This site asks a binder to cover a small hydrophobic patch while accommodating the acidic and basic side chains around it. It spans helices and loops of a response regulator receiver domain-containing protein from Alphaproteobacteria.

Target sequence: MASDQKGDGALAKRVLLIEDEPNIIEALSFILSRAGYTVHTHEDGTTAMDKIRNQRPDMILLDVMLPGRSGFDILRDLRADPGTSDLPVMMLTARGQAKDRALAEALGADQFMTKPFANDEVCAQVRAMIGA

Starting nanobody: ELQLVESGGGLVQAGGSLTVSCAASGFAGSDSGMGWSRQAPGKERELVAMISESGRIAYADTVEGRFTISRDNAKNTLYLQMNSLKPEDTAMYYCVAVVTRSRGGKKHRRVYWGQGTQVTVSG

Modelled complex:
């Protein structure tokens, strides 16, 4: 079982989690790693675009409330950059308000999820966006 | 290809009102969100207000209740009515469009900016 995961150059899909809350980082990293994804994390909104460009992930989980910059401002910028404009993005928010859904839709997020979230829902949405 | 041209900026006293507009050309039948961002000197651009392609509207907390965004699809024009203006609202106001196109089942997204119109609130 474990021996067939090495050495052939195959790589798990990569998820970049842009989130500053330690409990959420730990929970999502655990859930998605168990589901077979490689998870990288970043917590500073002001450097998020540099991280996205350097990591070149298969998708982003992007919290709205970040130090430095709003997650919606980051979404706007990544859609403006031809190198990242098609990247799958799921927005995460504690607020769940109609205005957060309106911004996510207007700025071209692929999915929107309200905290607290169910573990199975997170994995199902990530699988739907980028596959296993 | 999409072009966005803002107009209507100017100098206004605190407590006053001003409407800025954005004429859009070069996209019809495309899914788009449209809205306004602003940039004050020495600060990052920040979202002010957005209308989604489905008509959902959102405002930044700092302007909610004072600003009204609207869209005239027949004229391809976006408006921002700004009431109860404060010196903190002083900024270059940029029209923004987020255009989504589907080809072969894949979505392609591009963000377009206008050149901006200056709003200055003296107080």
């Amino acid at each position: 079982m474990a021996s067939d995961q090495k050495g052939d150059g195959a790589l798990a899909k990569r998820v970049l989690l842009i989130e500053d809350e330690p409990n959420i980082i730990e929970a999502l990293s655990f859930i998605l790693s168990r589901a077979g994804y490689t998870v990288h994390t970043h917590e500073d909104g002001t450097t998020a675009m540099d991280k996205i460009r350097n990591q070149r992930p298969d998708m982003i989980l992007l919290d709205v409330m970040l130090p430095g910059r709003s997650g919606f401002d980051i979404l706007r910028d990544l859609r403006a950059d031809p190198g990242t404009s098609d990247l799958p993005v799921m927005m995460l928010t504690a607020r769940g308000q109609a205005k957060d859904r309106a911004l996510a839709e207007a700025l071209g997020a692929d999915q929107f999820m309200t905290k607290p979230f169910a573990n199975d829902e997170v994995c199902a949405q990530v699988r739907a966006m980028i596959g296993a | 290809e999409l072009q966005l041209v803002e107009s209507g900026g100017g100098l206004v006293q605190a407590g006053g009102s001003l409407t800025v507009s954005c004429a859009a050309s070069g996209f019809a039948g495309s899914d788009s969100g449209m809205g306004w961002s602003r940039q004050a000197p020495g600060k990052e651009r920040e979202l002010v207000a957005m209308i989604s392609e489905s008509g959902r509207i959102a405002y930044a907390d700092t302007v909610e209740g004072r600003f009204t965004i609207s869209r005239d699809n027949a004229k391809n024009t976006l408006y921002l009515q700004m009431n109860s203006l404060k010196p903190e609202d002083t900024a270059m106001y940029y029209c923004v469009a987020v255009v989504t196109r589907s080809r072969g089942g894949k979505k392609h997204r591009r963000v377009y900016w206008g050149q901006g119109t200056q709003v200055t609130v003296s107080g």

Numbering is sequential along each chain, with no antibody scheme. All structures and outcomes come from comparing computed models, and none is measured.

In the starting design, binder L47, M50 and V98 together cover target L103, A106 and L107. CDR2 engages target E105, while CDR3 reaches R79, D86 and D110. Each candidate is compared with the baseline, the best design so far.

## Candidate 1: E53S and I57N

In CDR2, E53 grazes target E105 and A106, and I57 grazes A102. Swapping in E53S and I57N is predicted to leave binding about the same, so the baseline stays. Both new residues remain peripheral, which may explain the tolerance. Binder E44 gains a salt bridge to target R69 without evident net benefit.

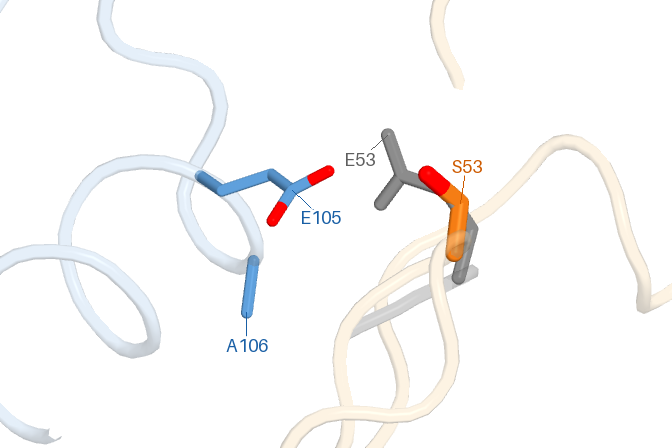
E53S beside target E105 and A106, with the old side chain gray, the new one orange and target residues blue. Only one of the repeated predictions is pictured each time, with dashes for its possible hydrogen bonds; some don't hold up in repeat predictions, and the text doesn't count them.

## Candidate 2: R109K

CDR3 R109 forms a salt bridge with target D110, hydrogen-bonds to the G108 backbone, and lies against G108 and the like-charged R79. Its own backbone bonds to target S85. Predicted binding is greatly weakened by R109K. No reliable complex emerges, and since lysine keeps the charge, the cause is unclear.

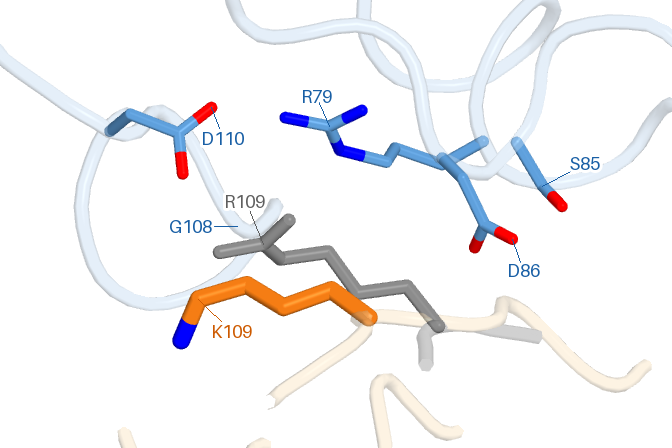
R109K with target R79, S85, D86, G108 and D110.

## Candidate 3: G33S and Y59T

CDR1 G33 brushes target A106, and CDR2 Y59 brushes K99. Together, G33S and Y59T likely disfavor complex formation, and the modelled placement becomes uncertain. Such light contacts do not explain the loss, and neither mutation can be singled out.

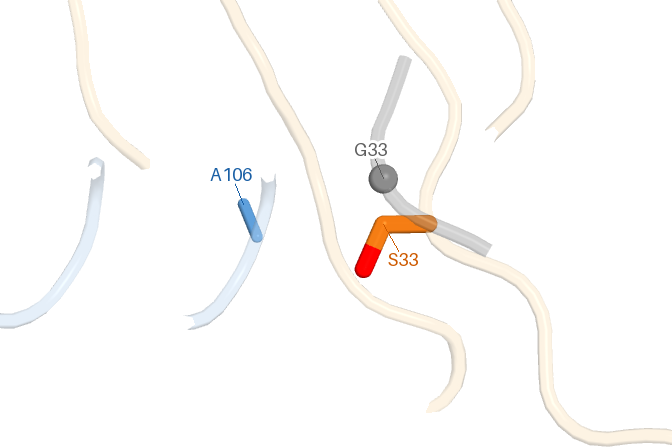
G33S beside target A106.

## Candidate 4: R109A

This mutation trims the binder arginine that meets target R79, G108 and D110 to a methyl group. The R109A variant is predicted to bind about as strongly, and is not carried forward. Alanine keeps only the G108 packing, while binder V98 gains contact with target A106, and binder V111 with target R76. These gains, plus relief of repulsion from R79, may offset the lost salt bridge.

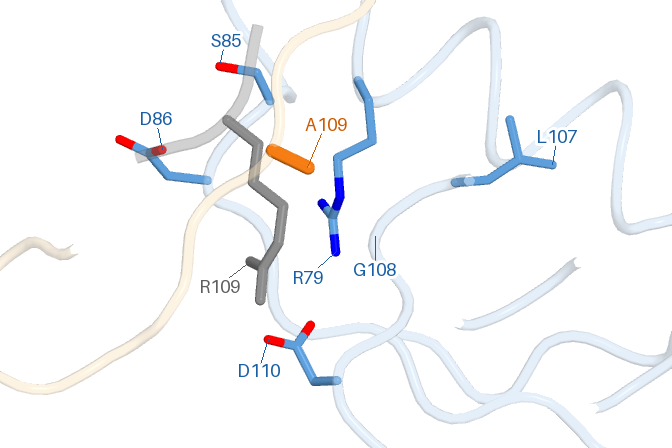
R109A with target R79, S85, D86, L107, G108 and D110.

## Candidate 5: S52N and H108A

CDR2 S52 hydrogen-bonds to target E105 and nestles against E105 and A106, while CDR3 H108 bonds to target D86. Swapping in S52N and H108A is expected to leave a far weaker binder. The model finds no dependable arrangement. Asparagine may crowd the helix and alanine cannot replace histidine's bond, but their effects are not separated.

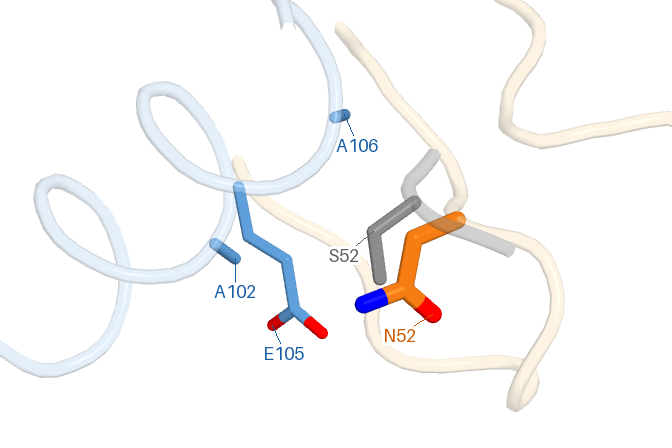
S52N beside target A102, E105 and A106.

## Candidate 6: S52D and Y59M

Binder S52 offers its hydroxyl to target E105, and binder Y59 only skims K99. With S52D and Y59M, computed binding falls far below the baseline, with no settled pose. Aspartate plausibly repels E105, though Y59M may contribute.

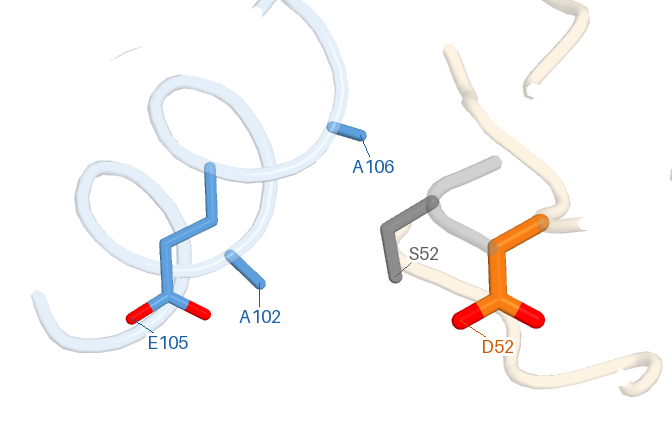
S52D beside target A102, E105 and A106.

## Candidate 7: R109Q

A neutral amide replaces the binder arginine that pairs with target D110 beside R79. R109Q likely disfavors complex formation strongly, and its modelled placement is unreliable. Losing the charge is an insufficient explanation, because alanine is tolerated.

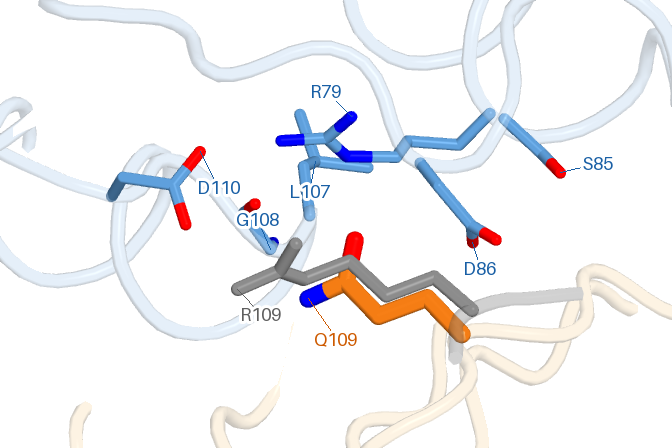
R109Q laid onto the earlier design's pose, with target R79, S85, D86, L107, G108 and D110.

## Candidate 8: E53P

Proline replaces the CDR2 glutamate at the fringe of target E105 and A106. The E53P variant is predicted to bind more strongly and becomes the baseline. Proline touches the same residues just as lightly, so contacts do not explain the gain. It may stiffen the loop between binder S52 and S54, which both bond to E105. Charge removal seems a less likely cause, since E53S brings no gain alongside I57N.

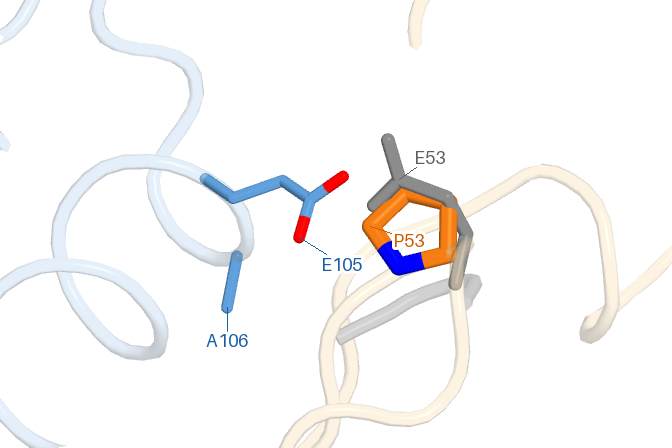
E53P beside target E105 and A106.

## Candidate 9: R109K

With P53 in place, binder R109 still meets target R79, G108 and D110, and its backbone bonds to both S85 and D86. Swapping in R109K is expected to leave a weaker binder. Lysine keeps the salt bridge, the packing and the G108 bond, but loses the backbone bonds to S85 and D86. The loop may sit differently, although alanine's earlier tolerance suggests such bonds are not essential.

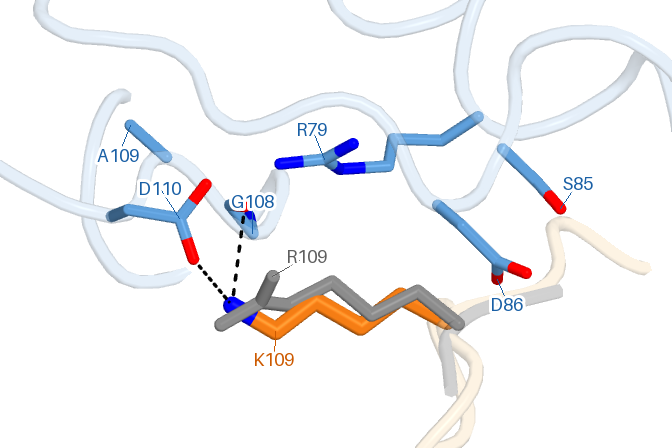
R109K with target R79, S85, D86, G108, A109 and D110.

## Candidate 10: S52R

A long, positive side chain replaces the binder serine that sits against target A106 and the acidic E105. Predicted binding drops sharply with S52R, and no credible complex forms in the model. Arginine probably lacks room despite its complementary charge, consistent with the other candidates that enlarge this residue.

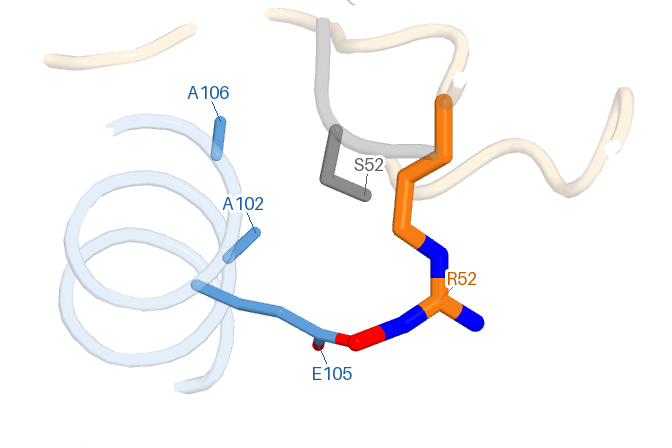
S52R beside target A102, E105 and A106.

## Candidate 11: R109L and R110F

Binder R109 pairs with target D110, while its CDR3 neighbor R110 hydrogen-bonds to target S85 and forms a salt bridge with D86. R109L and R110F together are predicted to disfavor complex formation heavily, leaving the pose unresolved. Two hydrophobic side chains may suit this polar edge poorly.

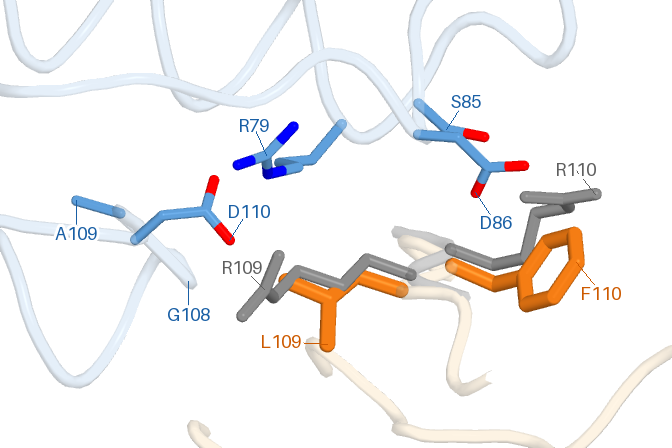
R109L and R110F with target R79, S85, D86, G108, A109 and D110.

## Candidate 12: A58L and R109Y

CDR2 A58 rests on target K99 and L103, and binder R109 meets R79, G108 and D110. The variant carrying A58L and R109Y is expected to bind far less strongly. It cannot be placed with confidence. Leucine may crowd the helix, or tyrosine may fit the loops badly.

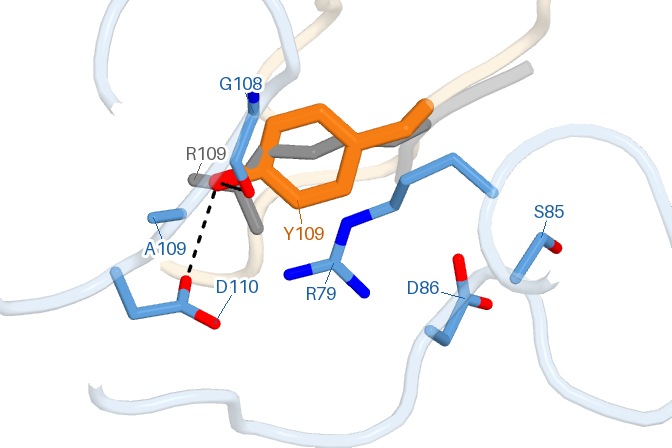
R109Y with target R79, S85, D86, G108, A109 and D110.

## Candidate 13: A58V

This mutation adds two methyl groups where binder A58 meets target K99 and L103. Swapping in A58V is predicted to leave a much weaker binder, without a trustworthy pose. CDR2 probably approaches the helix too closely to admit a branched side chain, which could also account for the A58L candidate.

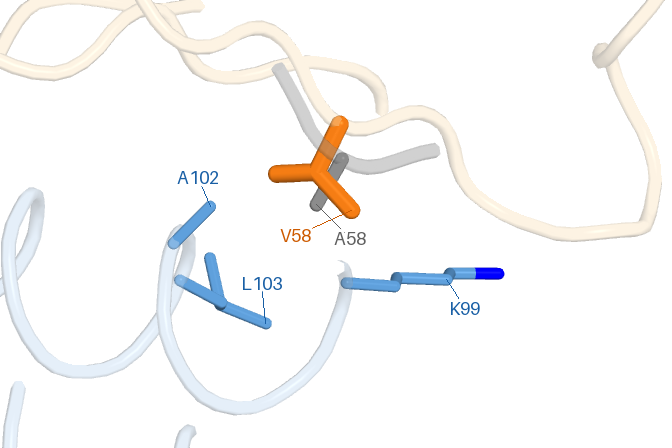
A58V beside target K99, A102 and L103.

## Candidate 14: I57L and V98L

Binder I57 makes glancing contact with target A102, and CDR3 V98 sits against target L107. With I57L and V98L, computed binding weakens relative to the baseline. L57 stays peripheral, and L98 reaches target R79 as well as L107. However, binder R109 loses its packing and hydrogen bond with target G108, and binder R56 no longer packs against target R101. The larger L98 may shift the interface, though its effect is not isolated.

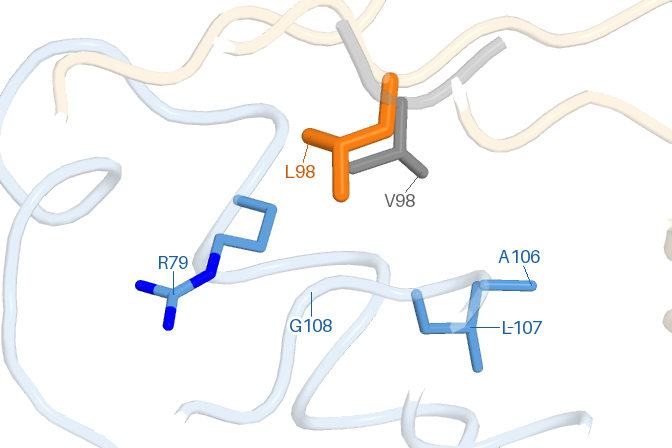
V98L with target R79, A106, L107 and G108.

## Candidate 15: R109L and R110V

Aliphatic residues replace the two binder arginines that pair with target D110 and D86. R109L with R110V likely disfavors complex formation strongly, and the model yields no convincing placement. Valine fares like phenylalanine, which suggests that lost polar contacts or the shared leucine matter more than aromatic bulk.

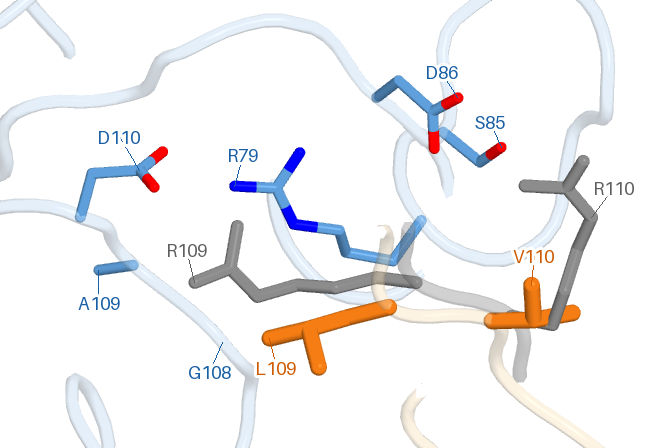
R109L and R110V laid onto the earlier design's pose, with target R79, S85, D86, G108, A109 and D110.

## Candidate 16: G29I and V111L

CDR1 G29 has no consistent target contact, and CDR3 V111 leans on target R79 and A80. The variant carrying G29I and V111L is predicted to bind far more strongly and becomes the baseline. L111 keeps both contacts, reaches target R76 and forms a backbone-to-backbone hydrogen bond with R79, while binder R110 gains packing against target P82. I29 still has no steady contact. A closer fit by leucine is the plausible explanation, but an indirect contribution from G29I remains possible.

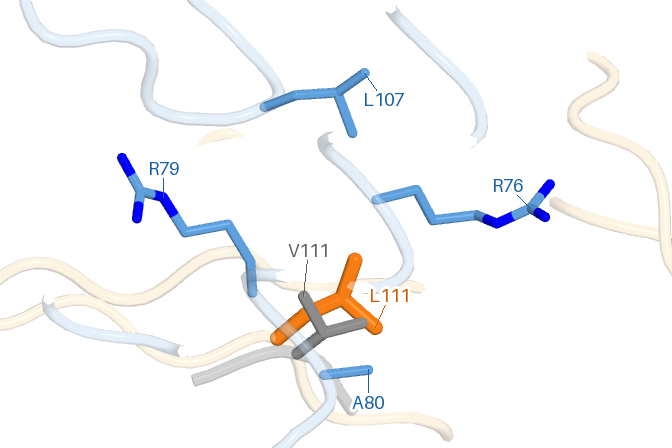
V111L with target R76, R79, A80 and L107.

## What the predictions favor

The best design overall carries G29I, E53P and V111L. Its interface is confidently modelled, and its predicted binding ranks far above the start.

Final sequence: ELQLVESGGGLVQAGGSLTVSCAASGFAISDSGMGWSRQAPGKERELVAMISPSGRIAYADTVEGRFTISRDNAKNTLYLQMNSLKPEDTAMYYCVAVVTRSRGGKKHRRLYWGQGTQVTVSG

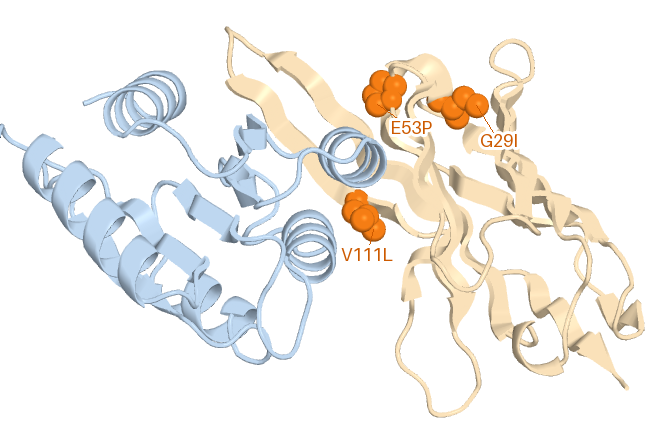
The final complex, with the target pale blue, the binder pale orange and side chains that differ from the start as orange spheres.

The predictions favor a hydrophobic center, with binder L47, M50 and V98 covering target L103, A106 and L107, and binder L111 and W113 lying along the helix bearing R76. Polar partners surround it: binder S52, S54 and R56 meet target E105, binder D61 meets K99, and binder H108 meets D86. Many of these roles rest on modelled contacts alone.

CDR2 does best with small residues facing the helix, serine at 52 and alanine at 58, and with proline at 53. In CDR3, the favored combination keeps arginines at 109 and 110 and adds leucine at 111, tested only with G29I. Alanine is tolerated at 109 in the starting design. The predictions argue against extra bulk at 52 or 58, lysine or glutamine at 109, and hydrophobic pairs at 109 and 110.